Biochemist: The nanobody covers a helical face of the target and the loop and strand beside it. That target is an ABM domain-containing protein from the Parcubacteria group.

Target: MIHKLAQFTVREGKLDSAESAIRAFVSAVKASEPDTVIYAAFKKPDGYSFVHIMSFRDEEAERRHRLSEHAKLFTSALYPLCVEPPSFVDLALIGSNTDSIV

Starting nanobody: QVQLQESGGGLVQAGGSLRLSCAASGSISDGFVWTWYRQAPGKQREWVATMDSDGKPNYASSVEGRFTLSRDNAKNTVYLQMNSLKPEDTAVYYCNLADYGIQYWGQGTQVTVSS

This is the structural model for those sequences.
């Protein structure tokens, strides 16, 4: 299973467009990606910074997510609204209270 | 593997014009977003302009009306036409090419605007 964190900050005046793009993307992942076990989008307390946490069943699931048409649409809509391109980091699972990501 | 090469920087008098180029080598998909950033000495890097995957440009308020992005898909190249240059535009200009979870940076090209 593959786990990732994405972080980004949205430019002032662009929040409504960014959140709309995020909601559309999460809906598309839910509808189209049965092998993406978790995709959770969070806003930090500053109101402009975001954290996305994701878990993929395997490398093929991660590849299908990354190469999807909805990921292309999301990148095109979101990245111009950010202060910098989103950063991505790989995460190693230490433990979980649920079996769904184990 | 993608490599970016910026060119077109130089010294110009205030009110003058320059055209920056950012050429990508290697295979790139049509989903990539092209962005120009700039960094003046002692300052943070700032966003200048972005060309989305559909070719729609967006600009920082400090350059809107003076700078124009354009794209040549046959050459895998983006251009930044900079008109009515001001000393405040003096910076190293960096090209960034990004897709979902992946990004590439050029080494930068110096733009110096003298009064």
């Amino acid at each position: 299973m593959i786990h990732k964190l994405a972080q980004f900050t949205v430019r002032e005046g662009k929040l409504d467009s960014a959140e709309s793009a995020i909601r559309a993307f999460v809906s598309a992942v839910k509808a189209s990606e049965p092998d993406t076990v978790i995709y959770a989008a969070f806003k930090k307390p500053d109101g402009y910074s975001f954290v996305h946490i994701m878990s993929f069943r395997d490398e093929e699931a991660e590849r299908r997510h990354r190469l999807s048409e909805h990921a292309k649409l999301f990148t095109s809509a979101l990245y111009p609204l950010c202060v910098e391109p989103p950063s991505f980091v790989d995460l190693a699972l230490i433990g979980s209270n649920t079996d769904s990501i184990v | 593997q993608v490599q970016l090469q910026e060119s077109g920087g130089g010294l110009v008098q205030a009110g003058g014009s320059l055209r920056l180029s950012c050429a990508a080598s290697g295979s790139i998909s049509d989903g990539f977003v092209w962005t120009w950033y700039r960094q003046a000495p002692g300052k943070q890097r700032e966003w200048v302009a972005t060309m989305d995957s559909d070719g729609k440009p967006n600009y920082a308020s400090s350059v809107e009306g003076r700078f124009t992005l354009s794209r040549d898909n046959a050459k895998n190249t983006v251009y930044l036409q900079m008109n009515s240059l001001k000393p405040e535009d003096t910076a190293v200009y960096y090209c960034n090419l990004a897709d979902y979870g992946i990004q590439y940076w050029g080494q930068g090209t110096q733009v110096t605007v003298s009064s």

Structural biologist: Every structure here is predicted, and every effect on binding is judged by scoring those models, not by measurement. Numbering runs sequentially along each chain, without an antibody scheme. Each mutant is built on the incumbent, the best nanobody so far.

Biochemist: What comes of Asp30 to Ala, Asp52 to Asn, Asp54 to Phe and Gly101 to Ile?

Structural biologist: That mutant ranks far worse. In the incumbent, CDR1's Asp30 forms a salt bridge with target Lys72, and CDR3's Gly101 hydrogen-bonds through its backbone to target Tyr79. The mutant has no reliable pose, and no single swap can be blamed.

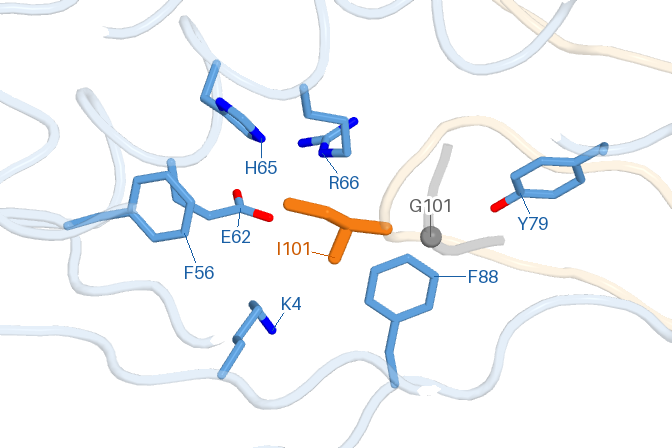
Gly101 to Ile near target Tyr79 and Phe88, with the old side chain gray, the new orange and target residues blue. In every panel, a dashed line is a polar contact in that particular model; only those that persist from model to model count as bonds in the text.

Biochemist: And Asp52 to Tyr, Asp54 to Gln, Tyr100 to Phe and Gly101 to Phe?

Structural biologist: Far inferior by the score, with no dependable placement. Tyr100 in CDR3 nestles among target Phe25, His65, Arg66, Ala71, Phe74 and Phe88, hydrogen-bonding to His65. Losing its hydroxyl may matter, but so may the other swaps.

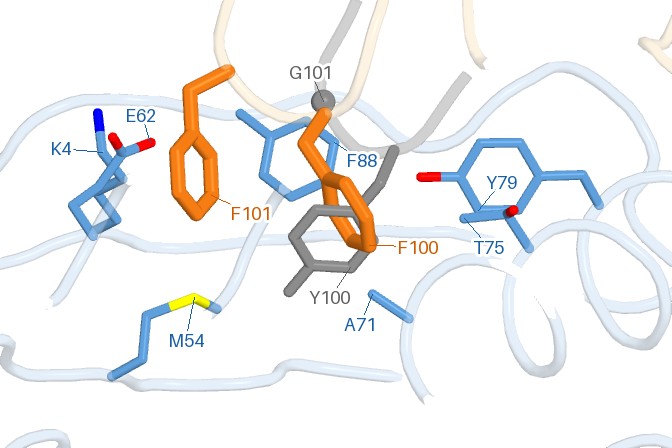
Tyr100 to Phe and Gly101 to Phe near target Ala71, Tyr79 and Phe88.

Biochemist: What about Ser53 to Ala, in CDR2?

Structural biologist: It ranks about level, so the incumbent stays. Serine hydrogen-bonds to target Ser76, which alanine only grazes, suggesting that bond is worth little.

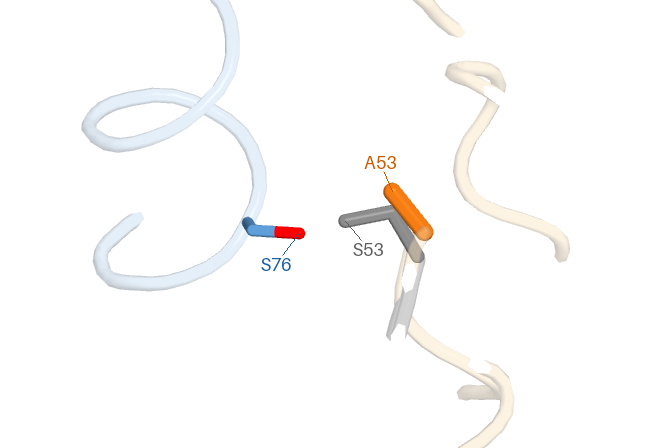
Ser53 to Ala beside target Ser76.

Biochemist: Val33 to Thr with Asp52 to Ile?

Structural biologist: The pair ranks much worse and cannot be placed with confidence. Val33 in CDR1 rests against target Thr75 and Tyr79, while CDR2's Asp52 skims target Ser76 and Pro80. Polar threonine might suit that packing poorly, though either swap could be responsible.

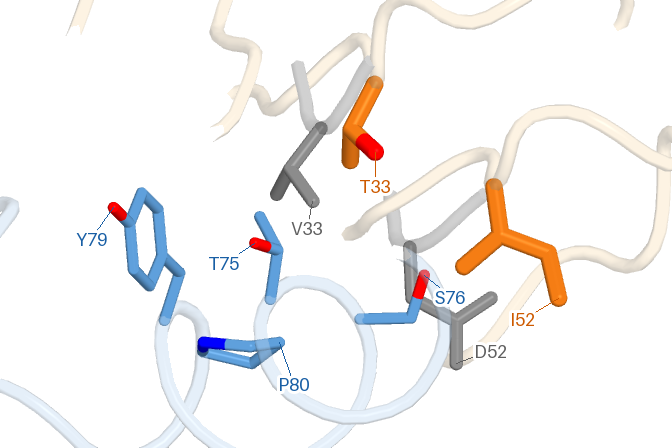
Val33 to Thr and Asp52 to Ile near target Thr75, Ser76, Tyr79 and Pro80.

Biochemist: Asp52 to Asn with Ala98 to His?

Structural biologist: Inferior by the score. CDR3's small Ala98 sits against target Tyr79, where histidine may lack room, but the mutant's pose is too uncertain to tell.

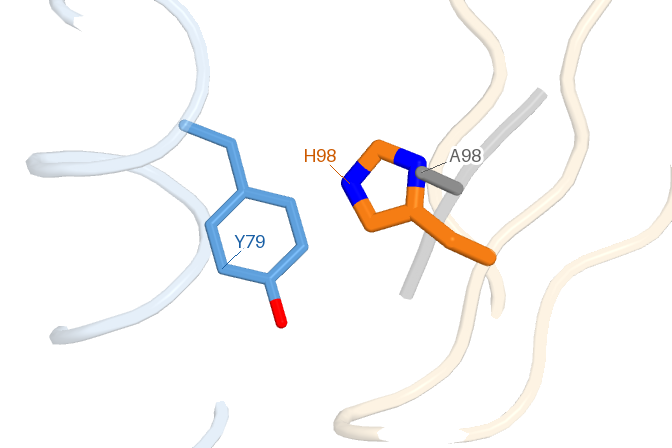
Ala98 to His beside target Tyr79.

Biochemist: How does Tyr100 to Asp fare alone?

Structural biologist: It ranks far worse, and no convincing complex emerges. The ring occupies a largely aromatic target pocket, which a short, charged carboxylate probably cannot fill and would have to shed water to enter.

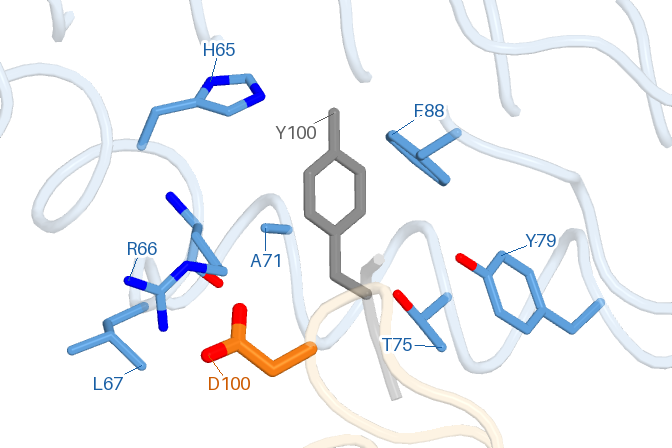
Tyr100 to Asp, overlaid on the earlier pose, near target His65, Arg66 and Phe88.

Biochemist: Asp52 to Asn with Asp54 to Tyr?

Structural biologist: Superior by the score, and the new incumbent. Asp54 in CDR2 has no stable contact, whereas tyrosine hydrogen-bonds to target Glu69 and lies against Lys72, Leu73 and Ser76. Binder Asn52 also settles onto target Ser76. A ring with a polar tip plausibly suits this mixed helical surface, though the swaps share the credit.

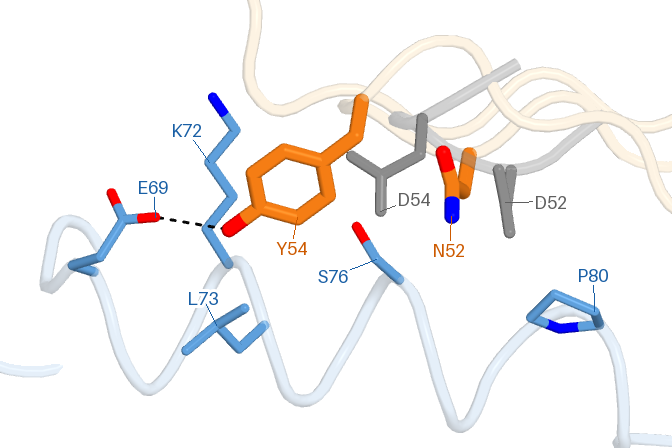
Asp54 to Tyr and Asp52 to Asn near target Glu69, Lys72, Leu73 and Ser76.

Biochemist: Then Asn52 to Gly?

Structural biologist: That ranks far worse. Its contact with target Ser76 disappears, as do binder Asp30's salt bridge and binder Ser53's packing against target Lys72 and backbone bond to Ser76. Flexible glycine may loosen the whole loop.

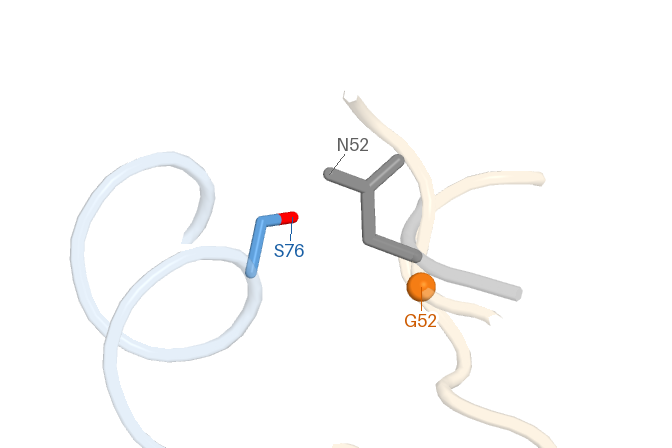
Asn52 to Gly beside target Ser76.

Biochemist: Asn58 to Lys with Asn96 to Tyr?

Structural biologist: By the score, far inferior. Asn58 in CDR2 brushes target Pro80, and Asn96 in CDR3 leans on target Pro85. Larger residues might crowd those prolines, but there is no trustworthy pose to check.

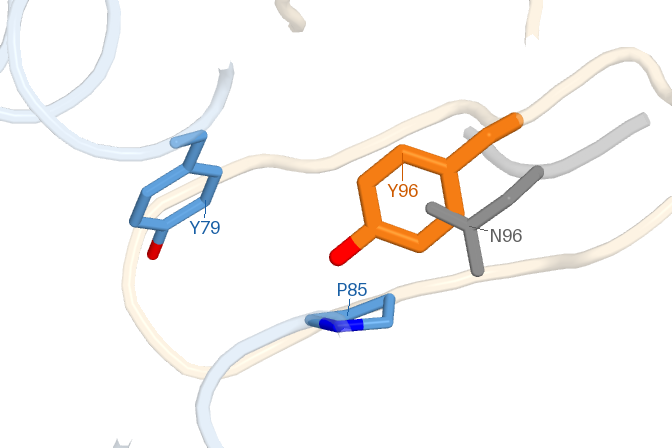
Asn96 to Tyr near target Tyr79 and Pro85.

Biochemist: Ser53 to Ala again, now with Gly101 to Ser?

Structural biologist: This ranks better, and both swaps carry forward. Ala53 gives up the hydroxyl bond but keeps its backbone bond to target Ser76 and its packing against Lys72. Ser101 presses against target Phe88, which glycine hardly reaches. Since Ala53 alone is neutral in the starting design, Ser101 may be the contributor, but the background differs. The gain comes despite losing binder Asp30's salt bridge.

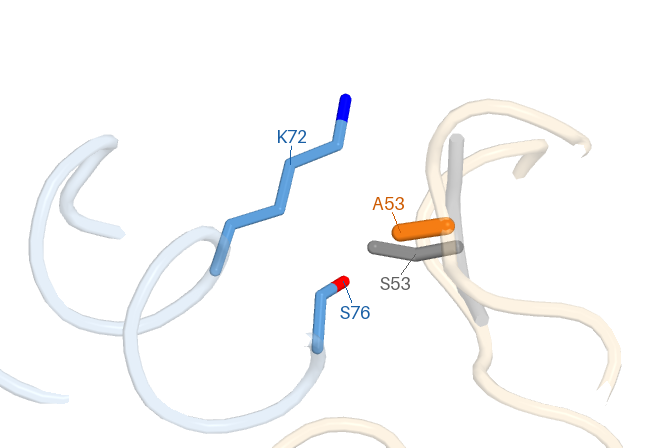
Ser53 to Ala near target Lys72 and Ser76.

Biochemist: What of Thr50 to Lys, Asn52 to Gln, Tyr54 to Asn and Tyr100 to Val?

Structural biologist: They rank far worse, leaving the pose unresolved. Both tyrosines go, and CDR2's Thr50, which rests on target Pro80, becomes long and charged. The lost rings are plausible causes, though not isolated here.

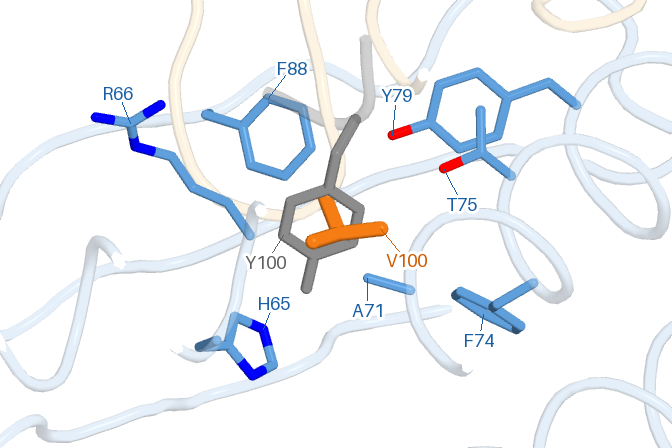
Tyr100 to Val near target His65, Phe74 and Phe88.

Biochemist: Tyr54 to Arg, Asn96 to Gly, Asp99 to Pro and Ser101 to Gly?

Structural biologist: Far inferior by the score, with no credible pose. The side chains meeting target Leu73, Pro85 and Phe88 are all replaced, and the glycines and proline could also reshape CDR3.

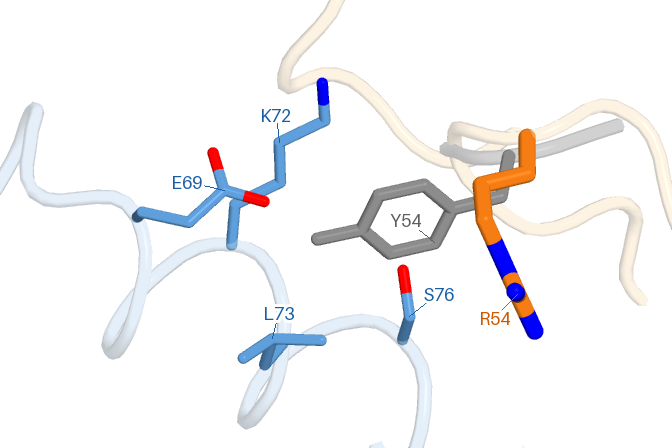
Tyr54 to Arg, overlaid on the earlier pose, near target Glu69, Lys72 and Leu73.

Biochemist: Gln103 to Phe, in CDR3?

Structural biologist: It ranks better and becomes the incumbent. Glutamine's hydrogen bond to the backbone of target Pro86 gives way to packing against Tyr79, Pro85, Pro86 and Phe88. Those aromatic and proline rings probably make good partners for a flat, nonpolar side chain.

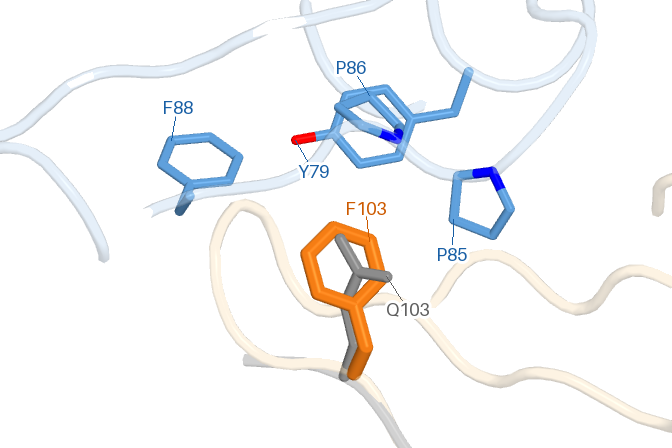
Gln103 to Phe among target Tyr79, Pro85, Pro86 and Phe88.

Biochemist: Val33 to Tyr with Asn96 to Leu?

Structural biologist: That mutant ranks worse. Tyr33 adds contact with target Tyr79, and Leu96 with target Pro85. However, binder Arg45 loses a salt bridge to target Glu84, Thr50 leaves target Pro80, and Ala53 loses its bond to target Ser76. The added bulk may shift the nanobody, trading local gains for losses elsewhere.

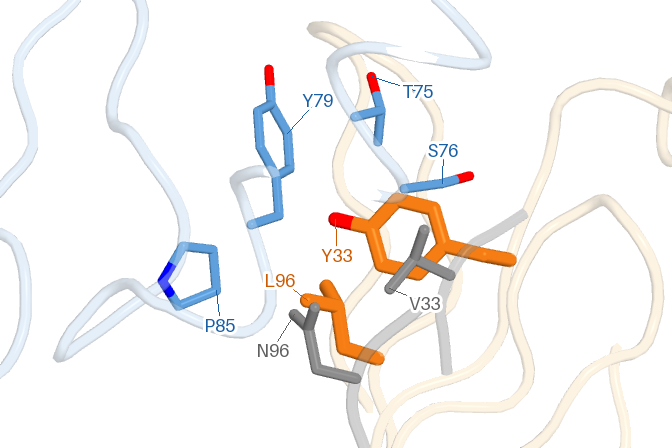
Val33 to Tyr and Asn96 to Leu near target Thr75, Tyr79 and Pro85.

Biochemist: Gly31 to Pro, Asn58 to Thr, Asp99 to Thr and Phe103 back to Gln?

Structural biologist: Superior by the score, so all four carry forward. Pro31 rests against target Lys72, and neighboring binder Asp30 now forms a salt bridge with target Arg66 and touches Leu67. Gln103 meets target Pro85 and bonds to its backbone, while both threonines make only glancing contact. Proline may stiffen CDR1 usefully, but no swap is isolated, so glutamine need not beat phenylalanine.

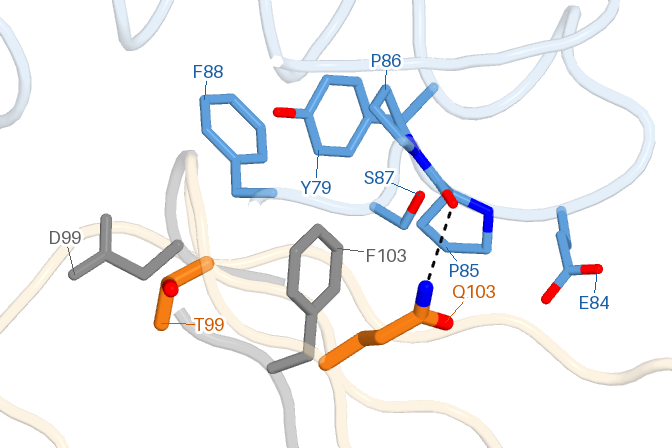
Phe103 to Gln and Asp99 to Thr near target Tyr79, Pro85 and Phe88.

Biochemist: Thr99 to Ser, in CDR3?

Structural biologist: It ranks worse. Threonine only grazes target Tyr79 and serine has no lasting contact, which explains little. The effect may be indirect, since binder Asp30 loses target Arg66 and Leu67, and binder Ala98 loses target Pro85.

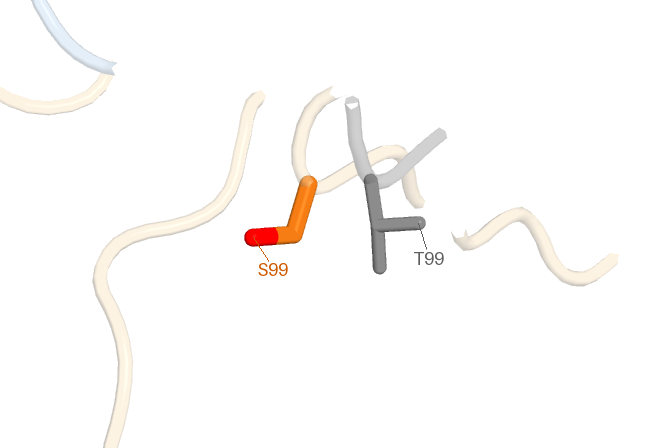
Thr99 to Ser, with no target residue close enough to draw.

Biochemist: And Asp30 to Val?

Structural biologist: Far inferior by the score. Valine cannot form the salt bridge to target Arg66 and keeps no steady contact, while binder Pro31 leaves target Lys72. The negative charge seems to help position CDR1 in this incumbent.

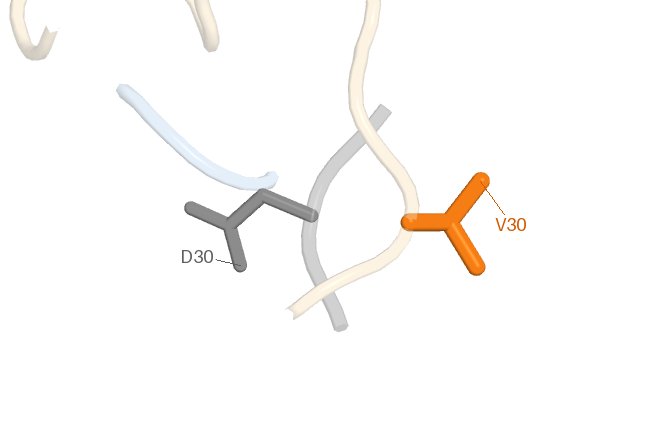
Asp30 to Val, with the old binder overlaid on the new pose and no target residue close enough to draw.

Biochemist: Pro31 to Ser with Gln103 to Asn?

Structural biologist: Together they rank worse. Ser31 still meets target Lys72, but binder Asp30 switches from target Arg66 to Lys72. The shorter Asn103 loses the bond to the backbone of target Pro85. Either a looser loop or reduced reach could account for it.

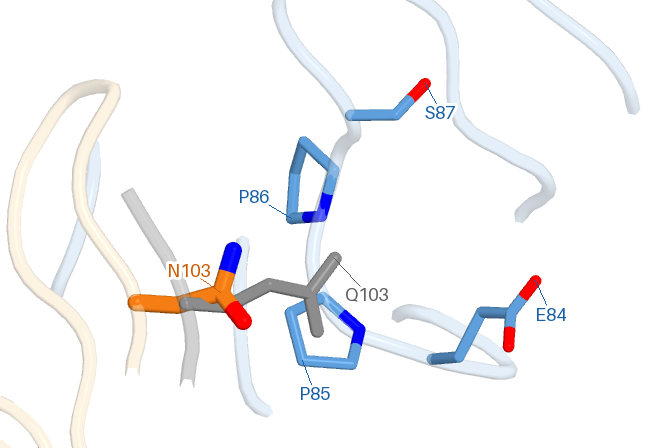
Gln103 to Asn near target Pro85 and Pro86.

Biochemist: Tyr54 to Val?

Structural biologist: It ranks far worse. Valine loses target Glu69, Lys72 and Leu73 and merely brushes Ser76, and binder Ala53 loses its contacts too. Hydrophobicity alone apparently cannot replace tyrosine's length and hydroxyl.

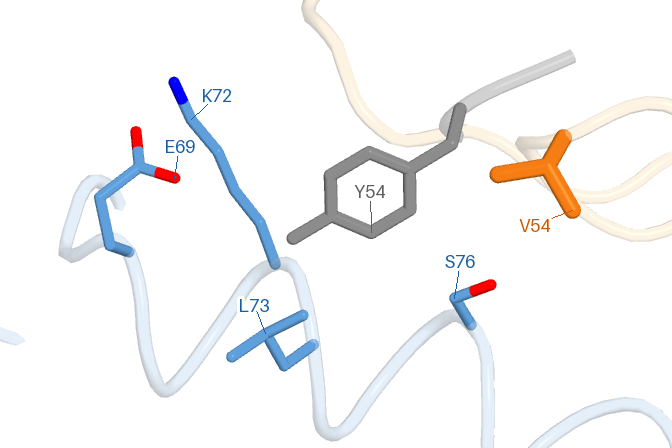
Tyr54 to Val near target Glu69, Lys72, Leu73 and Ser76.

Biochemist: Which design stands best overall?

Structural biologist: The one carrying Gly31 to Pro, Asp52 to Asn, Ser53 to Ala, Asp54 to Tyr, Asn58 to Thr, Asp99 to Thr and Gly101 to Ser. It ranks far better than the start, with a confidently predicted interface.

Its sequence: QVQLQESGGGLVQAGGSLRLSCAASGSISDPFVWTWYRQAPGKQREWVATMNAYGKPTYASSVEGRFTLSRDNAKNTVYLQMNSLKPEDTAVYYCNLATYSIQYWGQGTQVTVSS

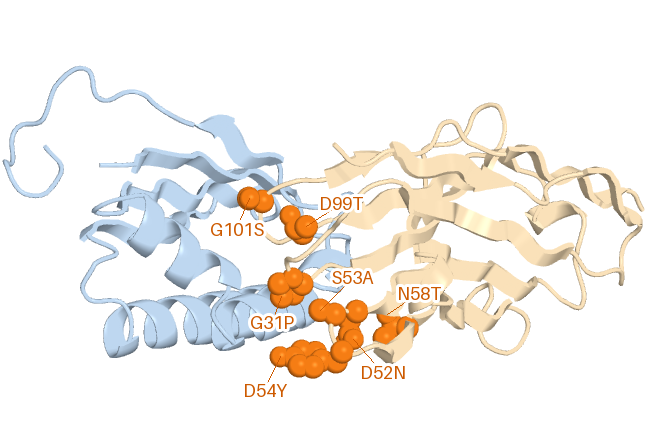
The whole final complex, with the target pale blue, the binder pale orange and side chains that differ from the start as orange spheres.

Biochemist: So what does this target want from a binder?

Structural biologist: The predictions favor two binder tyrosines: Tyr100 in the target pocket around Phe25, His65 and Phe88, and Tyr54 along the target helix from Glu69 to Ser76. In support, they favor acidic Asp30 facing target Arg66, Pro31 against target Lys72, Asn52 against target Ser76, small Ser101 beside target Phe88, and threonine over serine at binder position 99. Near target Pro85, position 103 can offer either phenylalanine's ring or glutamine's long hydrogen-bonding arm. The binder's framework aromatics, Tyr37, Trp47 and Trp105, cover the target around Arg11, Pro80 and Glu84.

They disfavor short replacements for either tyrosine, glycine at 52 and valine at 30. Bulkier residues at 33, 96 and 98 also look risky, although that evidence comes only from combined swaps.